The target is a nucleoid-associated protein of the YbaB/EbfC family from Chloroflexota.

Target sequence: MNPKNLKNVFQMRNQMKQIQKKLKQTTVTQNNKSDTISVTVDGTFKIKEIKLNIENPDSKLIKNLENDLTETINKAIEKSQKNANAQLGSISNLLGM

Starting nanobody, numbered sequentially along the chain: DVQLVESGGGLVQPGGSLRLSCAASGRSISLMGMGWFRQAPGKAREFVVAILTDGTTYDAVSLEGRFTISRDNAKNTVYLQINSLRPEDTAVYYCASDLAQITNGYLNPDFFDYWGQGTLVTVSS

Predicted complex (target, then binder):
């Protein structure tokens, strides 16, 4: 194996390690319109936290809670995916790709 | 639903300054990311500046710090201060809001869920 090729592989691995570290530090916190649900997702798409802020629940709110939670989670993931893509695109431009 | 109404646009001379306002209703601006975008004729809409719920601001590097966002939570209003106006700043300026908060990430225009109708800024000699 050419020593120059090994050095290039090592440099690429370090750049990808820094990207993953930054993605793990990136969070998206999505709220629903009524502020009863908050979902936090990191740049690797892991759900870090779900908060329910319900002080005086009525039957209408509880009946719709599953749908609101599903929509809020999907929005948080979508925004996290778009941010991760922007970060990867930024690195692609830096590398001349 | 969130509604955003921009105002303060108009005709200004090069080198002048202008402050745009965005009155929000339906949700407190303390609970939303808020941003300004602009679109010149025949061009894509471009990001200008944003403020997150924690007060952190981001601006477009190409605008050289001439654009400053601020907010007044009591009036539920955000502002765009534009200094050293140039003819290329002629555009429709849009206010936008995002229910999500992003930390250690990049801003993306696709994140903003609500948009105003825009206010026209014309810079002429």
């Amino acid at each position: 194996m050419n020593p120059k090729n090994l050095k290039n592989v090592f440099q690429m691995r370090n750049q990808m390690k820094q990207i993953q570290k930054k993605l793990k530090q990136t969070t998206v916190t999505q709220n629903n319109k009524s502020d009863t649900i908050s979902v936090t997702v990191d740049g690797t798409f892991k759900i870090k936290e779900i908060k329910l802020n319900i002080e005086n629940p009525d039957s209408k709110l509880i009946k719709n809670l599953e749908n609101d939670l599903t929509e809020t989670i999907n929005k948080a993931i979508e925004k996290s995916q778009k941010n991760a893509n922007a970060q990867l695109g930024s690195i692609s431009n830096l590398l001349g790709m | 639903d969130v509604q955003l109404v921009e105002s303060g646009g108009g005709l200004v001379q090069p080198g002048g300054s202008l402050r745009l306002s965005c009155a929000a209703s339906g949700r407190s601006i303390s609970l939303m990311g808020m941003g300004w975008f602009r679109q010149a004729p025949g061009k894509a809409r471009e990001f200008v500046v944003a403020i997150l719920t924690d007060g952190t601001t981001y601006d477009a590097v190409s605008l050289e710090g001439r654009f400053t966002i601020s907010r007044d939570n009591a009036k539920n209003t955000v502002y765009l201060q534009i200094n050293s106006l140039r003819p290329e700043d002629t555009a429709v300026y849009y206010c936008a809001s995002d229910l999500a908060q992003i930390t250690n990430g990049y801003l993306n225009p696709d994140f903003f869920d609500y948009w105003g109708q825009g206010t026209l800024v014309t810079v002429s000699s």

All structures and binding effects described here are model predictions, not experimental measurements.

## Design 1: p.Ala100Tyr

The computed result for p.Ala100Tyr was much weaker binding to the target. In the starting nanobody, Ala100 of CDR3 nestled between the target's Gln30, on a strand, and Lys79, on a helix. With tyrosine there, the model could not place the binder reliably, which suggested that the gap had no room for an aromatic ring.

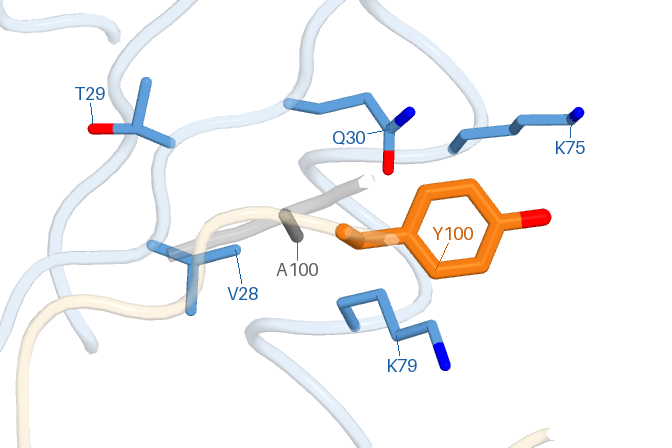
The p.Ala100Tyr site near target Gln30 and Lys79, with the old side chain in gray, the new one in orange and target residues in blue. Dashes in these pictures mark polar contacts in a single prediction; the text follows the consensus of the predictions, so the two can differ.

## Design 2: p.Asn108Thr

In predicted binding, the p.Asn108Thr variant was improved, and it became the parent. This CDR3 position lay at the edge of the interface, where asparagine grazed target Lys82 and threonine grazed Ala86. The larger changes came elsewhere. Binder Leu99 gained a backbone hydrogen bond with target Asn31, and Ile102 settled against target Thr26 and Val28, although Phe111 lost its packing against Lys82. Threonine probably helped indirectly, by favoring a loop shape that fitted the target's strand.

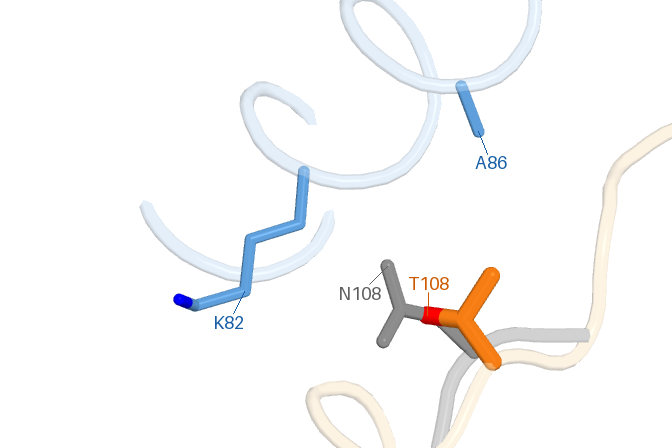
The p.Asn108Thr site with target Lys82 and Ala86.

## Design 3: p.Phe111Tyr

The p.Phe111Tyr mutation was predicted to be unfavorable for binding. In the parent, Phe111 of CDR3 lay against target Val28 and Lys79, and its backbone hydrogen-bonded to Lys79. Tyrosine kept the Lys79 interactions but lost Val28, and a new bond from the backbone of binder Asp110 to target Lys82 did not compensate. The added hydroxyl was presumably a poor match for the nonpolar surface around the valine.

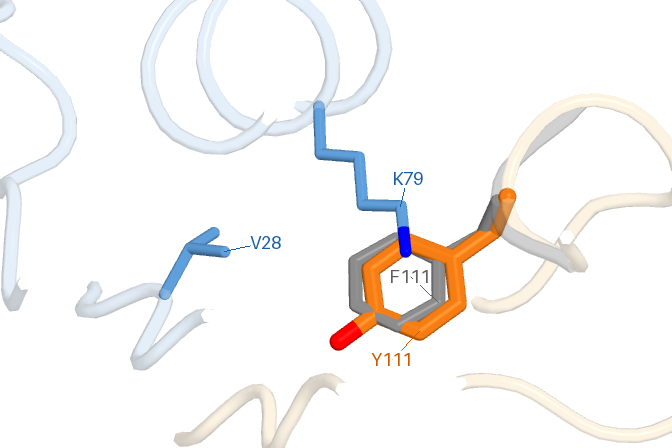
The p.Phe111Tyr site with target Val28 and Lys79.

## Design 4: p.Ala100Val

Modelling p.Ala100Val gave far weaker binding than the parent. Alanine had rested against target Gln30, whereas valine left the complex without a dependable binding mode. Valine is only modestly larger, but it branches right next to the backbone. Together with the tyrosine result, this pointed to a space that accommodated little more than a methyl group.

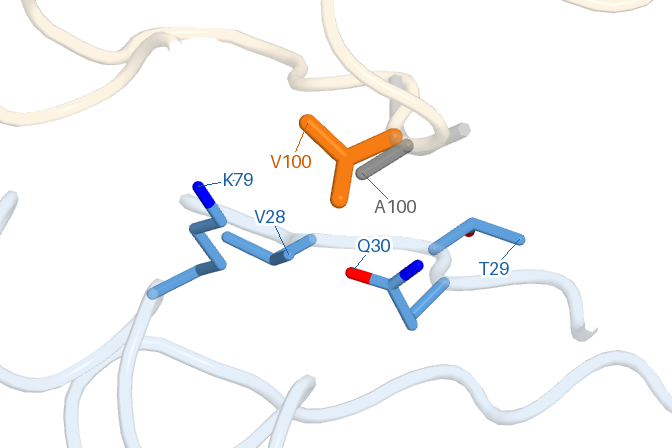
The p.Ala100Val site with target Val28, Thr29, Gln30 and Lys79.

## Design 5: p.Tyr106Pro

Predicted binding was severely impaired in the p.Tyr106Pro variant. Tyr106 of CDR3 had stretched along the target helix over Ala86, Gln87 and Ser90, with its backbone hydrogen-bonded to Asn83. Proline, which has neither a broad ring face nor a backbone NH, kept only a glancing contact with Asn83.

Binder Phe111 also shifted, leaving target Val28 and meeting Asn83, and Asp113 gained a salt bridge to target Lys75. The lost helix packing and the lost hydrogen bond could each have contributed to the decline.

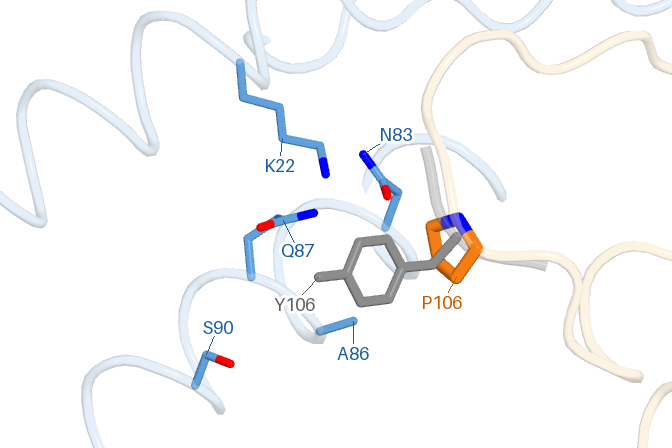
The p.Tyr106Pro site with target Asn83, Ala86, Gln87 and Ser90.

## Design 6: p.Ala100Tyr

Tried on the parent carrying Thr108, p.Ala100Tyr was predicted to be strongly unfavorable. Alanine's snug contact with target Gln30 again gave way to a complex that the model could not settle. Whatever Thr108 had done for the loop, it had apparently opened no space for a ring here.

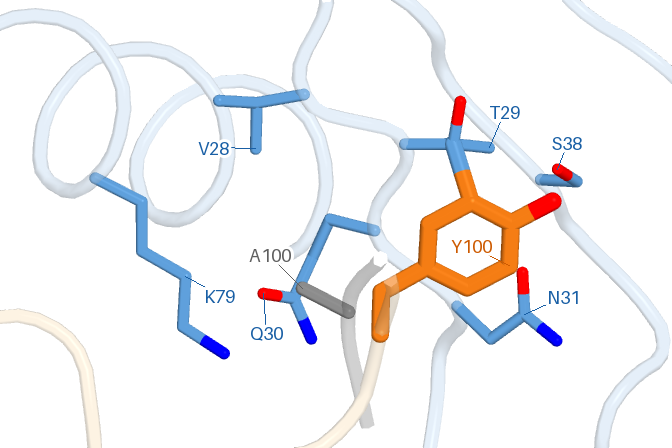
The p.Ala100Tyr site in the Thr108 background, with target Val28 to Asn31, Ser38 and Lys79.

## Design 7: p.Thr103Pro

For p.Thr103Pro, the calculation gave much weaker binding. Thr103 of CDR3 had paired backbone to backbone with target Thr27 and also hydrogen-bonded to it through its side chain. Proline held no lasting contact, and its neighbors came loose too: binder Ile102 left target Thr26, and Asn104 lost its hydrogen bonds to Gln25 and Thr26.

New interactions farther along, from binder Asp110 to target Lys82 and from Asp113 to Lys75, did not offset this. Proline cannot donate a backbone hydrogen bond, so it probably peeled this end of the loop off the target's strand.

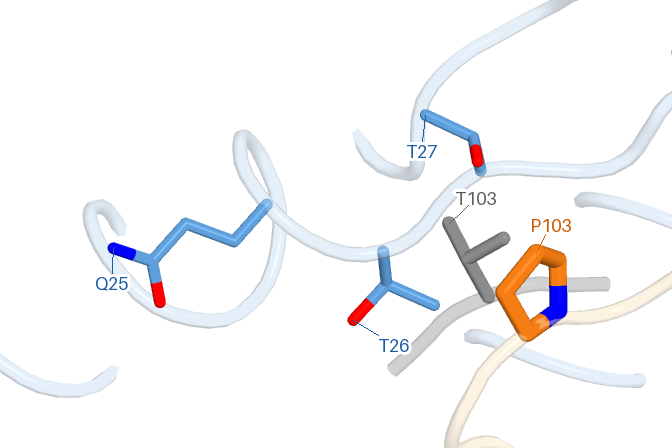
The p.Thr103Pro site with target Gln25, Thr26 and Thr27.

## Design 8: p.Gly105Leu

The p.Gly105Leu variant was heavily impaired in predicted binding. Gly105 of CDR3 sat in light contact with target Thr26, Asn83 and Gln87, between the start of the strand and the helix. With leucine, no trustworthy arrangement of the complex emerged. The side chain may have been too bulky for this junction, or the loop may have needed backbone angles that glycine adopts most easily.

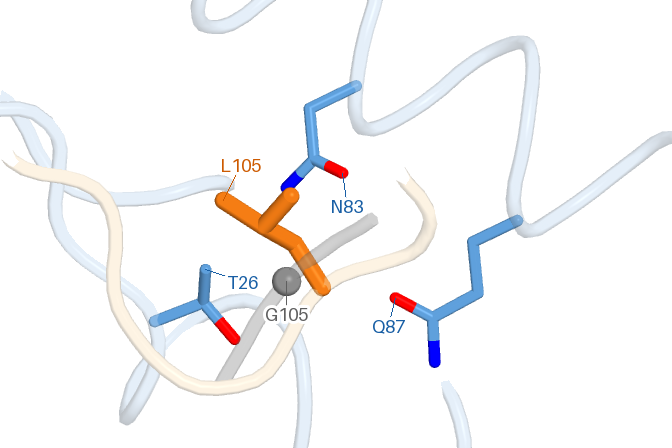
The p.Gly105Leu site with target Thr26, Asn83 and Gln87.

## Design 9: p.Thr53Arg

The predicted effect of p.Thr53Arg on binding was favorable, and this design became the new parent. Thr53 in CDR2 had made no persistent contact with the target. Arginine reached across to form a salt bridge with Asp35, in the target loop following the strand, and the backbone of binder Asp110 gained a hydrogen bond to target Lys82. A long, positive side chain seemed well suited to this acidic spot on an otherwise lysine-rich target.

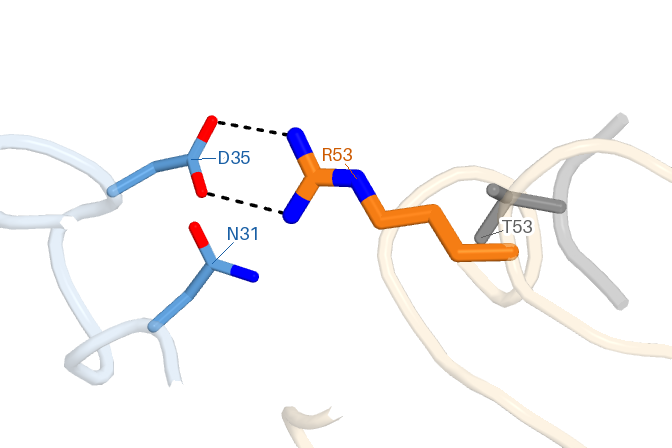
The p.Thr53Arg site with target Asn31 and Asp35.

## Design 10: p.Arg53His

Computed binding for p.Arg53His was far weaker than for the new parent. Histidine lost the salt bridge to target Asp35 and found no other partner. Also gone were the salt bridge from binder Asp1 to target Lys33 and the backbone hydrogen bonds from Leu99 to Asn31 and from Asp110 to Lys82. Histidine is shorter than arginine and mostly neutral, so, like threonine, it probably lacked the reach and charge to engage Asp35.

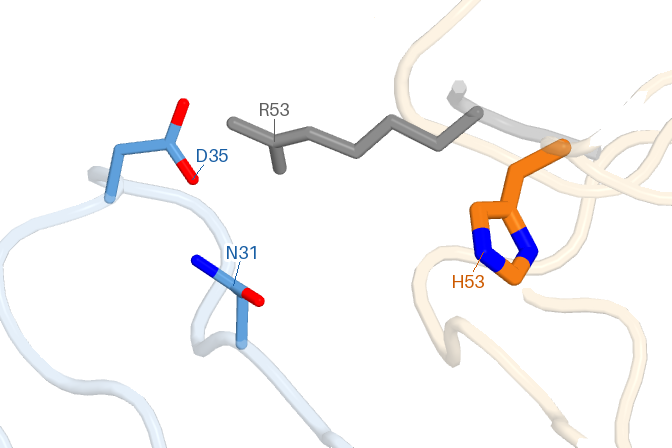
The p.Arg53His site with target Asn31 and Asp35.

## Design 11: p.Ile29Val

As far as predicted binding went, the p.Ile29Val variant was essentially unchanged, and the parent was kept. Neither isoleucine nor valine at this CDR1 position engaged the target. Trimming a methyl group away from the interface appeared to matter little.

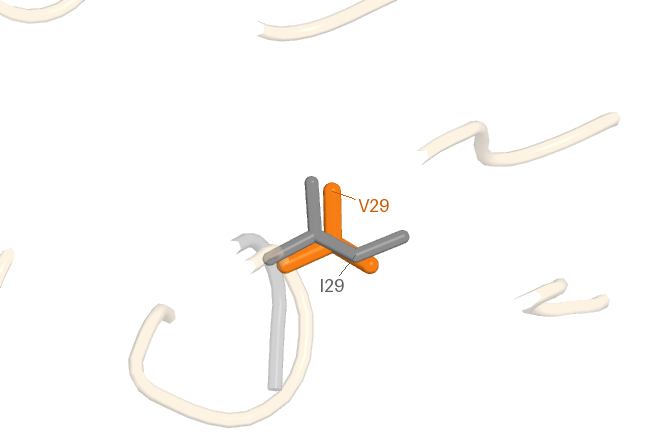
The p.Ile29Val site, with no target residue close enough to be drawn.

## Design 12: p.Thr56Ser

The p.Thr56Ser mutation had no appreciable effect on modelled binding and was not carried forward. This CDR2 residue stayed clear of the target as either threonine or serine. The backbone hydrogen bond from binder Asp110 to target Lys82 disappeared, but it had come and gone in other designs and seemed to count for little alone.

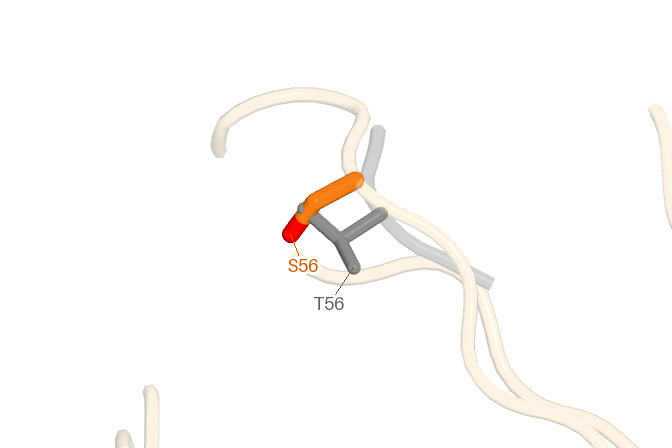
The p.Thr56Ser site, with no target residue near enough to show.

## Design 13: p.Asp113Pro

The prediction for p.Asp113Pro was much weaker binding. Asp113, near the end of CDR3, had formed a salt bridge with target Lys79, and the proline variant could not be positioned on the target with any certainty. Proline both removed the charge and constrained the backbone at the base of the loop, and either might have been responsible.

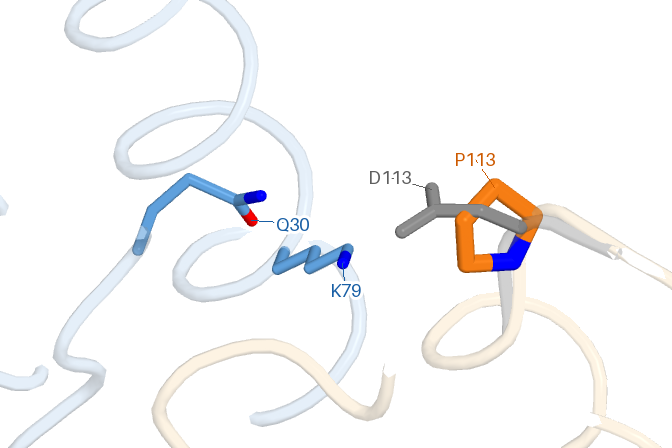
The p.Asp113Pro variant laid onto the parent's pose, with target Gln30 and Lys79.

## Design 14: p.Thr103Arg

Predicted binding improved in the p.Thr103Arg variant, which took over as the parent. Arginine preserved threonine's backbone pairing with target Thr27 and added no lasting side-chain contact, while binder Leu99 lost a backbone hydrogen bond to target Asn31. These contacts did not explain the gain. Set beside the proline result, however, they suggested that this position needed an intact backbone NH more than it needed threonine's hydroxyl.

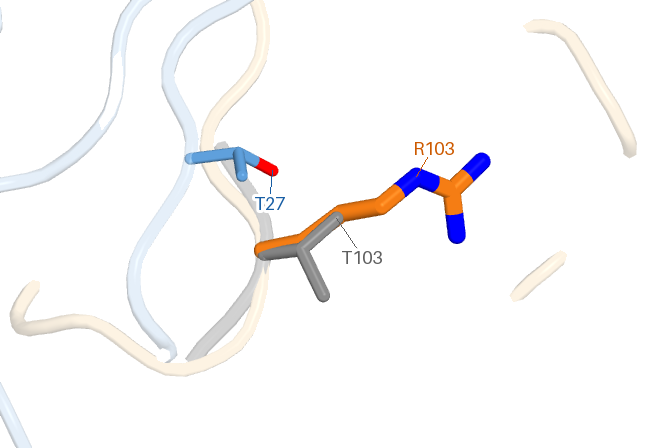
The p.Thr103Arg site with target Thr27.

## Design 15: p.Asp110Phe

In the model, p.Asp110Phe was unfavorable for binding. Aspartate and phenylalanine at this CDR3 position both lay against target Lys82 and hydrogen-bonded to it through the backbone, so the contacts alone gave no reason for the decline. Possibly the negative charge was useful beside the lysine, with which Asp110 had formed a salt bridge in the starting design.

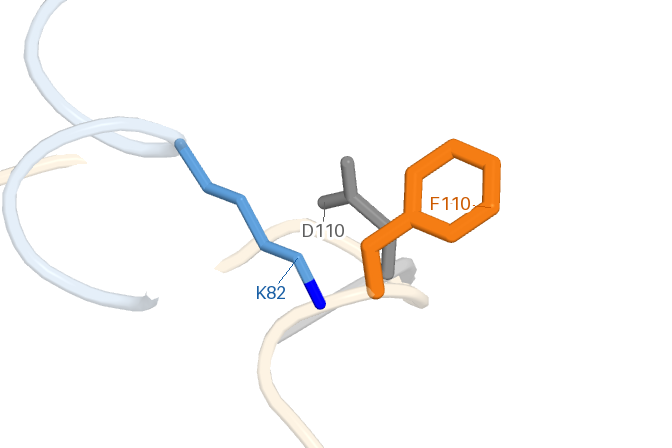
The p.Asp110Phe site with target Lys82.

## Design 16: p.Gly105Thr

Binding computed for p.Gly105Thr was weaker than for the parent. Where glycine had only brushed the target, threonine pressed against Thr26 and hydrogen-bonded to Gln87. However, the neighboring binder residue, Tyr106, lost its backbone hydrogen bond to target Asn83. Threonine was less disruptive than leucine had been, but both suggested that a side chain here hindered the loop's close approach to the helix.

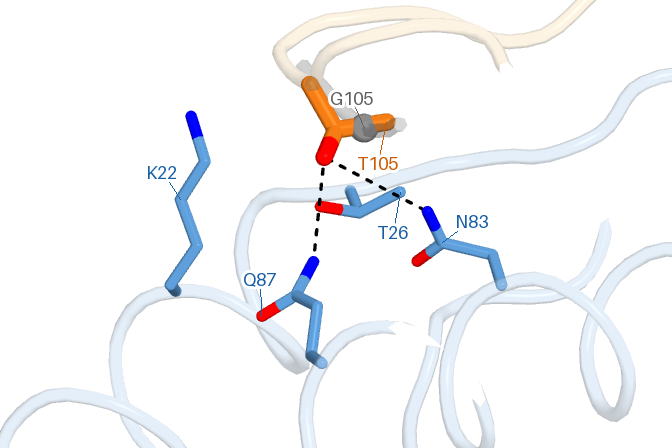
The p.Gly105Thr site with target Thr26, Asn83 and Gln87.

## What the predictions favored

The best design overall was design 14, which combined p.Thr53Arg, p.Thr103Arg and p.Asn108Thr. Its predicted binding was far better than that of the starting nanobody, and its interface was modelled with confidence.

Final sequence: DVQLVESGGGLVQPGGSLRLSCAASGRSISLMGMGWFRQAPGKAREFVVAILRDGTTYDAVSLEGRFTISRDNAKNTVYLQINSLRPEDTAVYYCASDLAQIRNGYLTPDFFDYWGQGTLVTVSS

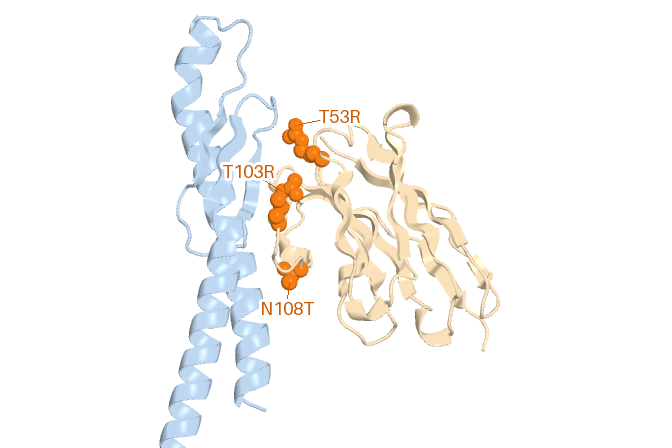
The whole final complex, with the target in pale blue, the binder in pale orange and the side chains that differ from the start as orange spheres.

The predictions favored a CDR3 that ran along the target's strand and also covered the adjacent helix. In the final model, binder Leu99, Gln101 and Arg103 paired through their backbones with target Asn31, Thr29 and Thr27. The tight spots preferred small residues, alanine at 100 and glycine at 105. Ile102 and Phe111 supplied nonpolar packing around target Val28, Tyr106 laid its ring over the helix, and threonine at 108 appeared to support the loop's fit.

Charge mattered at either side of this core. Binder Asp98 and Asp113 paired with target Lys79, aspartate was preferred to phenylalanine at 110 beside Lys82, and a long, positive arginine at 53 reached Asp35. Conservative changes at binder positions 29 and 56 made little difference. The predictions argued against extra bulk at 100 or 105, proline at 103, 106 or 113, a hydroxyl on the ring at 111, and a shorter, uncharged residue at 53.